# Side-chain changes in an antibody against an antitoxin domain

The target is an antitoxin Xre/MbcA/ParS-like toxin-binding domain-containing protein from Pseudomonadota.

Target sequence: MADREIDSRVLEVQALAECVFENLLIALDWLAKPNTALGDATPLSCCATATGAQQVRRILLAIEFGGVA

Starting antibody Fv, numbered sequentially along each chain: VH: QVQLQQWGAGLLKPSETLSLTCGVYGESFILSIFSWVRQPPGKRLEWIGEISSTGRTNYHPSLKSRVTISLDMSKNQFSLNLTSVTAADTAVYFCARLSFDRDPGMDPWGQGTLVTVSS VL: DIQMTQSPSFVSASVGDRVTITCRASQGVGNFLAWYQQKPGKAPKLVIYAADKLGSGVPSRFSGSGSGTEFTLTISSLQPEDFATYYCQHLSKGSSFGQGTKLEIK

In silico complex, binder last:
């Protein structure tokens, strides 16, 4: 039950990252690496909670609309 | 720990559709990119395309009009369809996995399937 | 789009020799570069990923270096099992492979 929720959050965040970076590998690489905006946690690890996954989505949208990938 | 096994018909006539399936065993199917690669006899490896666990695809431009890669999450399988084959499509076809949570790079690979298109 | 060029295409060497194979990309690929070993009739086997990291179970005599457009694979002391064809692959924008380097016993 909990694993399915985490898997669903990971898939949603992965799909958004793929859209933002327009590159499947760069999206996976970004999700797997520590991120200073997340206190050096990986975006992937943040998906363990709904709040963490939402924070990752906000970062991805900021990249899409305000920054460089 | 992850193993790939592939299957499908190996002998085709021109204009037929090549159809191969790759099963993924041993670990989670998510956070992965799955690829098809081919190698014509005596020639280099040629990347065909990929599909992520989200279903998003990316194809080599020279094959894009003829290629479909599909994912079945319920069976832990992904497939390759290549339409309108010719003798130029004769090759050994491999499936492969790419994942960044363990060993980034294509590992493991399927065992390979020789596909021959008769002339 | 991104062309991968390997050199040399062919190496004749003896057990114990040091061998270096070079791969050049037509555009920068960052560190999204992998090296593979392939023996006849077999699927390729990952040797190096992320330009310089050893694949699982790969002996430490293999090493990779480089970034951007120029990459090398080095085998510090050849063993009999290392005679094979080696391919580089970029994974930056889609993917493509170099033409291969066949490493043969002298």
């Amino acid at each position: 039950m909990a694993d399915r929720e985490i898997d669903s959050r990971v898939l949603e965040v992965q799909a958004l990252a793929e859209c933002v970076f327009e590159n499947l590998l760069i999206a996976l690489d970004w999700l797997a690496k520590p991120n200073t905006a997340l206190g050096d946690a990986t975006p992937l690890s943040c998906c363990a909670t709904a709040t963490g996954a939402q924070q990752v989505r906000r970062i991805l949208l900021a990249i899409e609309f305000g920054g460089v990938a | 720990q992850v193993q790939l096994q592939q299957w499908g018909a190996g002998l085709l006539k021109p204009s037929e559709t090549l159809s191969l399936t790759c099963g993924v065993y041993g670990e989670s199917f998510i956070l992965s990119i799955f690829s098809w690669v081919r190698q014509p006899p005596g020639k280099r490896l040629e990347w065909i395309g990929e599909i992520s666990s989200t279903g998003r695809t990316n194809y080599h431009p020279s094959l894009k009009s003829r290629v479909t890669i599909s994912l079945d999450m319920s069976k832990n399988q992904f497939s390759l369809n290549l339409t309108s084959v010719t003798a130029a499509d004769t090759a050994v076809y491999f499936c492969a996995r790419l994942s960044f949570d363990r060993d980034p790079g294509m590992d493991p690979w399927g065992q390979g399937t020789l596909v021959t298109v008769s002339s | 789009d991104i062309q991968m060029t390997q050199s040399p295409s062919f190496v004749s060497a003896s057990v114990g020799d040091r061998v270096t194979i070079t791969c050049r990309a037509s555009q920068g690929v960052g560190n999204f570069l992998a090296w593979y070993q392939q023996k006849p009739g077999k699927a390729p086997k990952l040797v190096i990923y992320a330009a310089d990291k050893l694949g699982s179970g790969v002996p430490s005599r293999f090493s990779g270096s480089g970034s951007g457009t120029e990459f090398t694979l080095t085998i510090s002391s050849l063993q009999p099992e290392d005679f094979a064809t080696y391919y580089c692959q970029h994974l930056s924008k889609g993917s493509s492979f170099g033409q291969g380097t066949k490493l043969e016993i002298k």

All structures and outcomes here are computed predictions, and no binding has been measured.

## Trial 1: light L to S at position 91

In the starting design, the first reference, light L91 in CDR-L3 rests against target L25. Think of the change to serine as a predicted downgrade to binding. S91 only grazes L25, and although heavy L31 and F100 gain contacts, the small polar side chain probably covers this hydrophobic spot too poorly. Leucine stays.

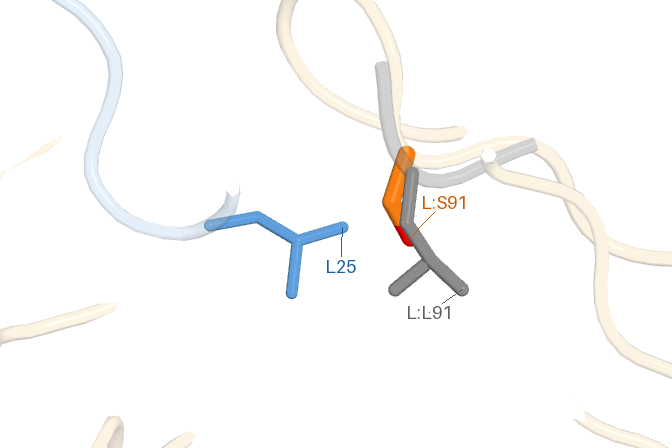
Light L to S at position 91 beside target L25, with the old side chain gray, the new one orange and the target blue. Each close-up shows one of several predicted models, with close polar atoms joined by dashes; the discussion ignores those that don't recur across predictions.

## Trial 2: heavy S to N at position 53 and F to W at position 100

Heavy S53 in CDR-H2 hydrogen-bonds to target Q14, and heavy F100 in CDR-H3 lies against target L25 and L28. With both changes, the modelled association seems to improve, and the pair enters the reference.

N53 keeps the bond to Q14. W100 retains both leucine contacts and also meets target D29, forming a hydrogen bond that phenylalanine cannot make. An indole suits a place where hydrophobic surface borders an acid, though the trial does not separate the two contributions.

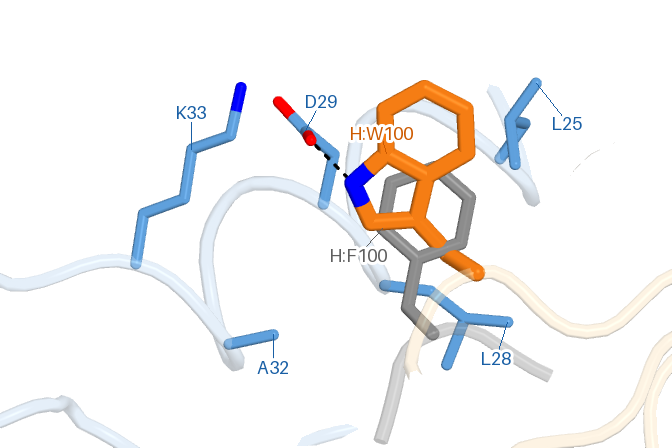
Heavy F to W at position 100, with target L25, L28, D29, A32 and K33.

## Trial 3: heavy T to H at position 54 and light L to V at position 91

Heavy T54 in CDR-H2 sits against target L11, Q14, A15 and E18 and hydrogen-bonds to E18, while light L91 touches target L25. In the prediction, the pair appears to compromise binding severely, and it is dropped. No reliable placement emerges. Histidine may fit poorly against the helix, or valine may fall short of L25.

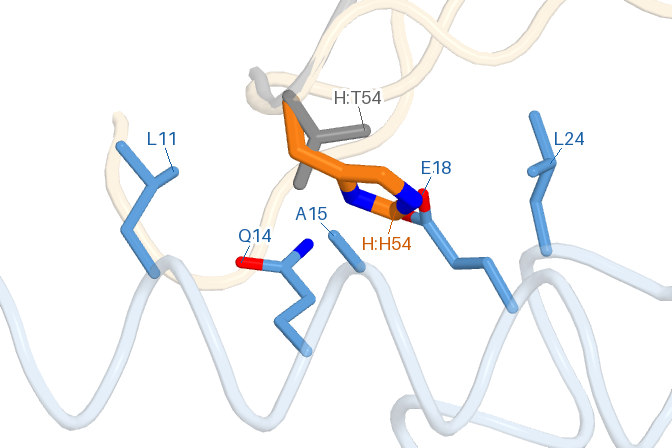
Heavy T to H at position 54, laid onto the reference pose, with target L11, Q14, A15, E18 and L24.

## Trial 4: heavy L to Y at position 31

Heavy L31 in CDR-H1 nestles among target V10, L28 and L44. Think of tyrosine here as a major downgrade to predicted binding. The model cannot settle on a complex, perhaps because a rigid ring with a polar tip is ill suited to this aliphatic hollow. The reference keeps leucine.

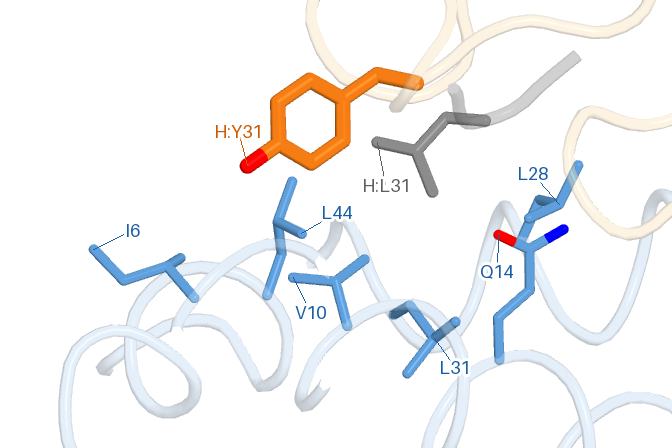
Heavy L to Y at position 31, with target I6, V10, Q14, L28, L31 and L44.

## Trial 5: heavy S to Y at position 32

Heavy S32 in CDR-H1 just brushes target L28. With tyrosine, the computed association seems to deteriorate sharply, so serine remains. The docking becomes uncertain. Since serine offers so little direct contact, the ring may instead disturb the loop that positions heavy L31 and I33.

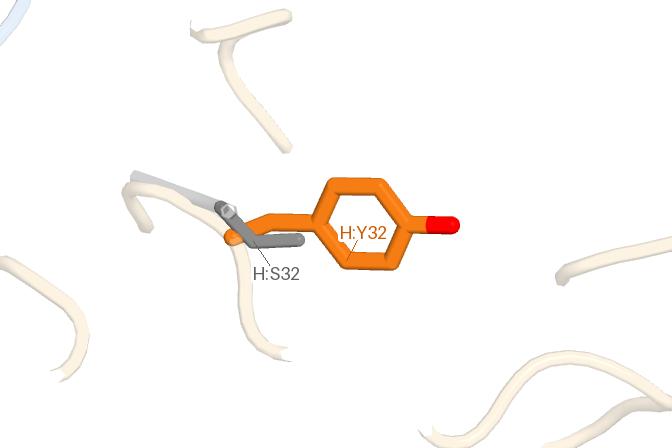
Heavy S to Y at position 32, laid onto the reference pose, with no target residue near enough to draw.

## Trial 6: heavy S to H at position 52 and R to L at position 56

In CDR-H2, heavy S52 hydrogen-bonds to target E18 and touches target L24, and heavy R56 lies against both. The model suggests that these changes greatly weaken binding, and neither is kept. It finds no dependable pose. Losing both a hydroxyl and a positive charge beside E18 could explain this, as could crowding by histidine.

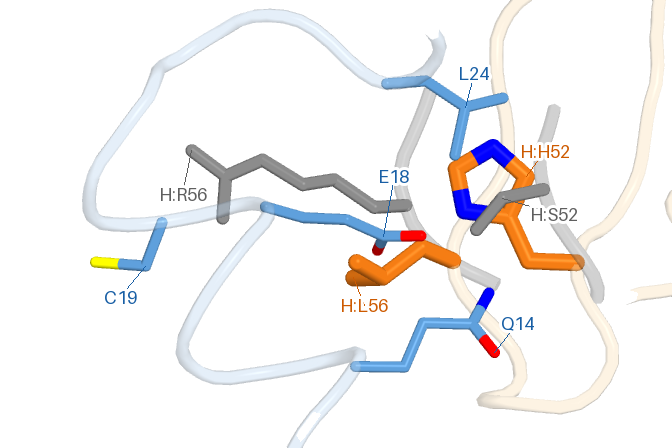
Heavy S to H at position 52 and R to L at position 56, with target Q14, E18, C19 and L24.

## Trial 7: light S to W at position 92

Light S92 in CDR-L3 makes a backbone hydrogen bond to target N23. Think of tryptophan here as an expected upgrade to binding, and it is carried forward. The bond disappears, but W92 lies against target I26. Covering that hydrophobic side chain is probably worth more than the lost bond.

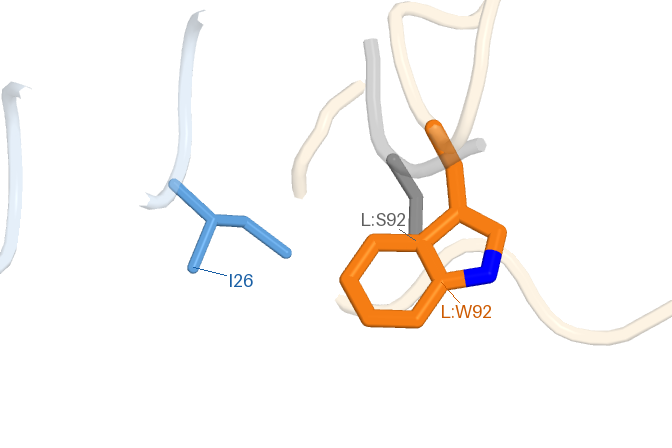
Light S to W at position 92, beside target I26.

## Trial 8: heavy D to H at position 107

Heavy D107 in CDR-H3 has no lasting contact with the target. With histidine, the predicted association seems to improve, and the change joins the reference. H107 has no lasting contact either, so the contacts do not explain the gain. An effect on loop shape or charge is possible.

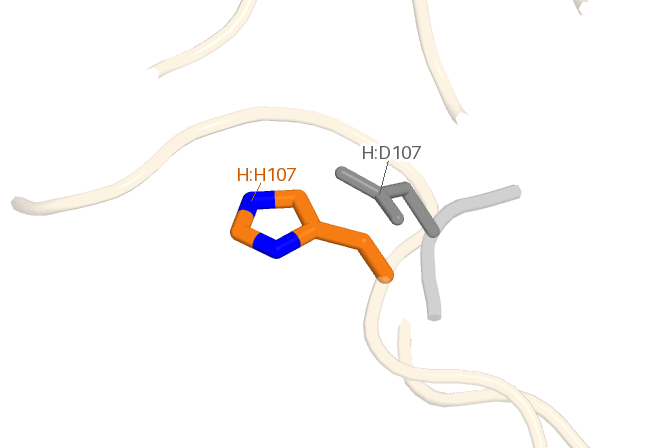
Heavy D to H at position 107, with no target residue near enough to draw.

## Trial 9: heavy S to A at position 32 and W to F at position 100

Heavy S32 now grazes target Q14, while heavy W100 covers target L25, L28 and D29 and hydrogen-bonds to D29. As computed, the pair appears to compromise binding heavily, and the reference is unchanged.

A32 only skims Q14 and L28. F100 holds just L28, and heavy T54 loses target L11. The missing indole is a plausible cause, consistent with trial 2, but alanine may share responsibility.

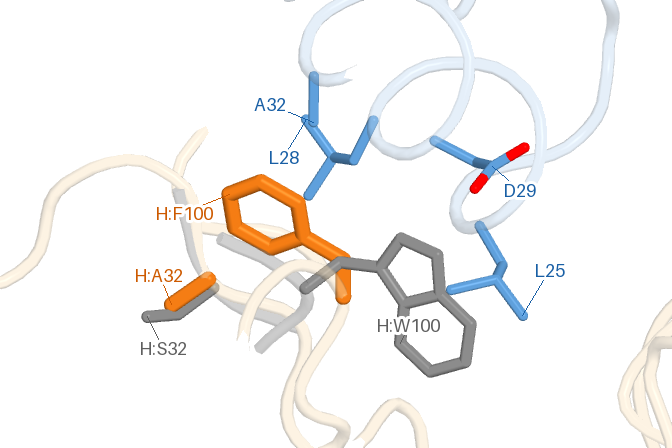
Heavy W to F at position 100 and S to A at position 32, with target L25, L28, D29 and A32.

## Trial 10: heavy T to E at position 54

Heavy T54 touches target L11, Q14, A15 and E18, with a hydrogen bond to E18. Think of glutamate as a large predicted downgrade to binding. E54 keeps the first three contacts and heavy I30 gains L11, but both the contact and the bond with E18 vanish. Replacing a hydrogen-bond donor with an acid probably repels E18. Threonine stays.

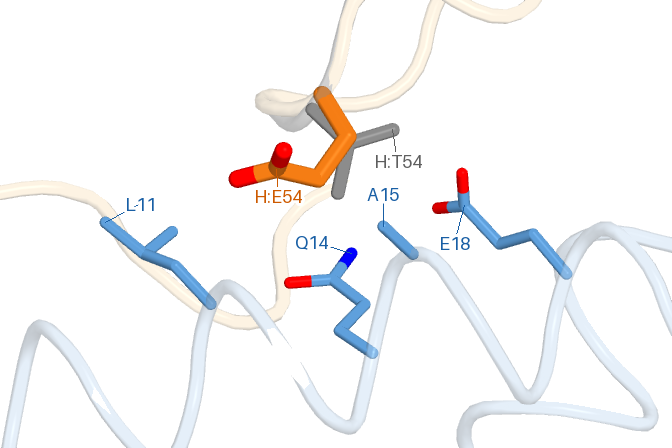
Heavy T to E at position 54, with target L11, Q14, A15 and E18.

## Trial 11: heavy S to I at position 32 and S to G at position 99

Heavy S32 lightly touches target Q14, and heavy S99 in CDR-H3 has no consistent target contact. With both changes, the modelled association seems to improve, and both pass into the reference.

Neither new residue adds contact of its own, but heavy L31 now presses against Q14 and hydrogen-bonds to it through the backbone. The pair may help indirectly by adjusting the loops, though neither change can be credited alone. Position 32 evidently can accept a side chain larger than serine, so the trouble with tyrosine may lie in its greater bulk or its shape.

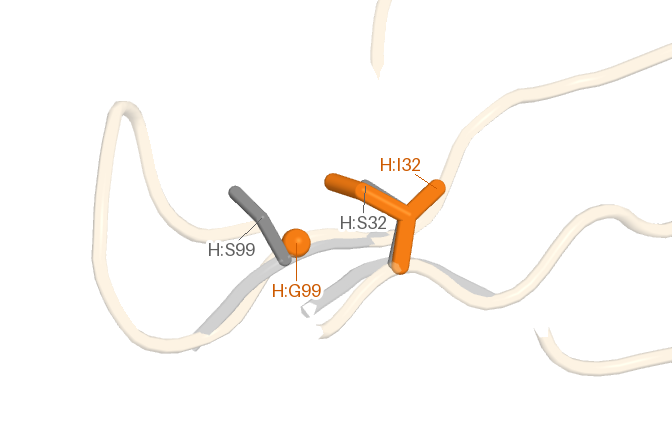
Heavy S to I at position 32 and S to G at position 99, with no target residue near enough to draw.

## Trial 12: heavy I to L at position 33 and T to S at position 54

Heavy I33 in CDR-H1 meets target L24, L25 and L28, while heavy T54 spans target L11, Q14, A15 and E18. In the model, these changes appear to compromise binding severely, and both are discarded.

L33 touches the same three leucines. S54 keeps the hydrogen bond to E18 but otherwise rests only on A15. Heavy L31 loses target V10 and Q14 while gaining target L31. Threonine's methyl group may matter alongside its hydroxyl, although altered branching at position 33 could also shift the fit.

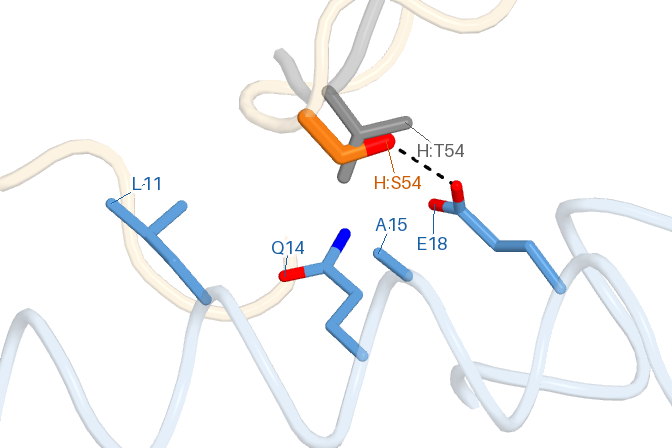
Heavy T to S at position 54, with target L11, Q14, A15 and E18.

## Trial 13: heavy N to Y at position 53

Heavy N53 hydrogen-bonds to target Q14. Think of tyrosine as a downgrade to computed binding, which leaves asparagine in place. Y53 reaches target L11 but gives up the bond, and heavy L31 also loses its hold on Q14. Serine and asparagine both bond to Q14, suggesting that a compact polar residue serves better here than a ring.

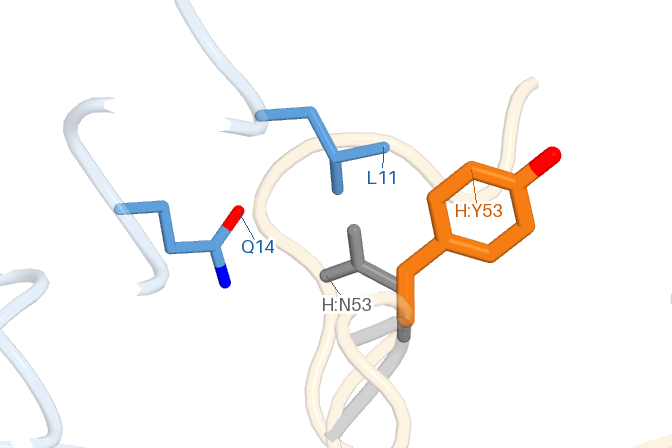
Heavy N to Y at position 53, with target L11 and Q14.

## Trial 14: heavy S to Y at position 52

Heavy S52 hydrogen-bonds to target E18 and touches target L24. With tyrosine, the predicted association seems to deteriorate steeply, and serine is retained. As with the histidine-containing pair in trial 6, no trustworthy complex forms in the model. The site probably needs a hydroxyl close to the backbone and has little room for a ring.

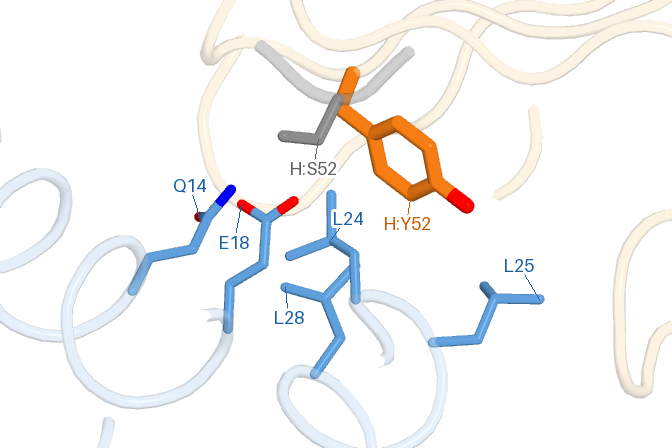
Heavy S to Y at position 52, with target Q14, E18, L24, L25 and L28.

## Trial 15: heavy E to R at position 50 and R to Y at position 56

Heavy E50 in CDR-H2 touches target L24, and heavy R56 lies along target E18, C19 and L24. The prediction points to much weaker binding, and the pair is set aside.

R50 reaches L24 and L25, while Y56 keeps E18 and L24 but loses C19. Other contacts rearrange: heavy I33 loses L25, and heavy L31 trades target V10 and its bond to Q14 for target L31 and A32. A longer side chain at 50 may displace the target, or E18 may miss the positive charge at 56.

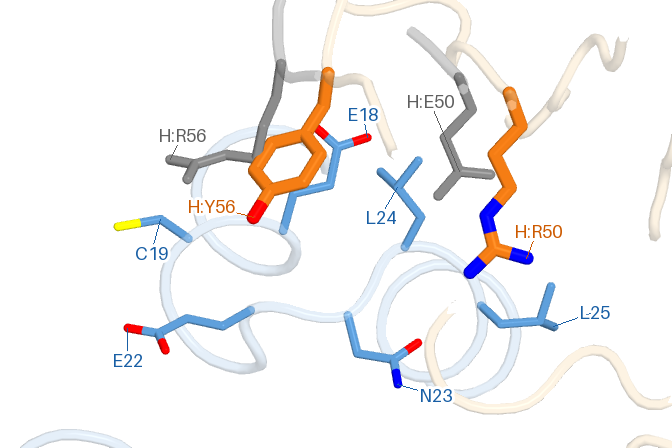
Heavy R to Y at position 56 and E to R at position 50, with target E18, C19, E22, N23, L24 and L25.

## Trial 16: heavy I to Y at position 33 and W to R at position 100

Heavy I33 contacts target L24, L25 and L28, and heavy W100 covers L25 and L28 while hydrogen-bonding to target D29. Think of this pair as a severe downgrade to predicted binding, and it is not kept. The model yields no convincing arrangement. Tyrosine may crowd the leucines, and arginine, though able in principle to pair with D29, lacks the indole's broad hydrophobic face.

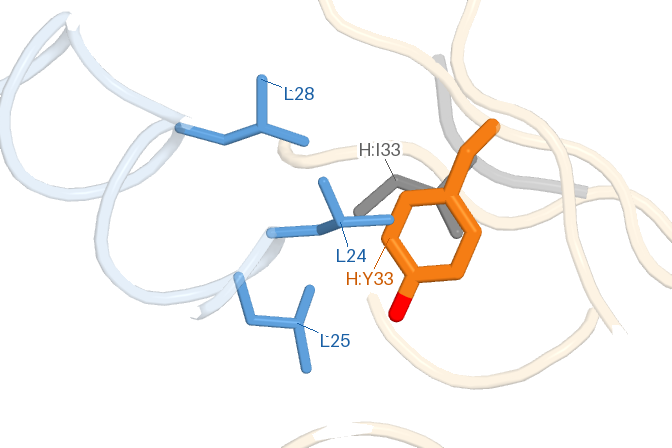
Heavy I to Y at position 33, with target L24, L25 and L28.

## The resulting design

The best design is the reference from trial 11, with a confidently modelled interface and predicted binding far better than the start. It carries heavy I32, N53, G99, W100 and H107, and light W92.

Final sequence: VH: QVQLQQWGAGLLKPSETLSLTCGVYGESFILIIFSWVRQPPGKRLEWIGEISNTGRTNYHPSLKSRVTISLDMSKNQFSLNLTSVTAADTAVYFCARLGWDRDPGMHPWGQGTLVTVSS VL: DIQMTQSPSFVSASVGDRVTITCRASQGVGNFLAWYQQKPGKAPKLVIYAADKLGSGVPSRFSGSGSGTEFTLTISSLQPEDFATYYCQHLWKGSSFGQGTKLEIK

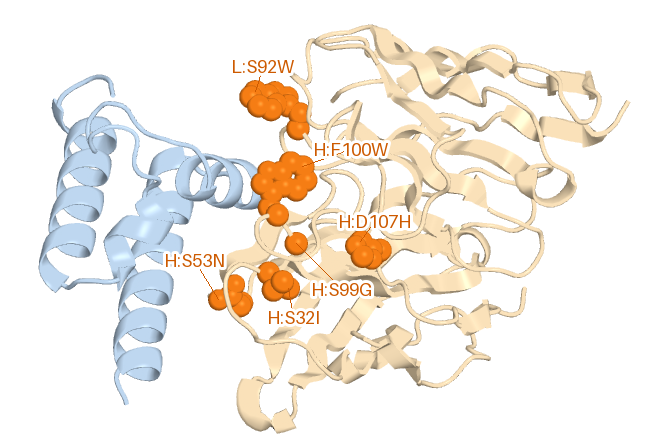
The whole final complex, with the target pale blue, the binder pale orange and side chains that differ from the start as orange spheres.

## What this target wants from a binder

The predictions favor close hydrophobic cover of target L24, L25, I26 and L28. Heavy I33 and L98 and light F32 and L91 provide much of it, while heavy L31 fits among target V10, L28 and L44. Tryptophan is favored at light 92, over target I26, and apparently at heavy 100, where it also bonds to target D29.

Along the helix bearing target Q14 and E18, they favor compact hydrogen-bonding side chains: serine at heavy 52, asparagine at 53 and threonine at 54, with heavy R56 nearby. Heavy I32 with G99, and heavy H107, are favored despite little or no direct contact.

The models argue against tyrosine at heavy 31, 32, 52 or 53, an acid at heavy 54 facing target E18, and serine at light 91. Other unfavorable changes, including those at heavy 33, 50 and 56, come only in pairs, so the case against each is less certain.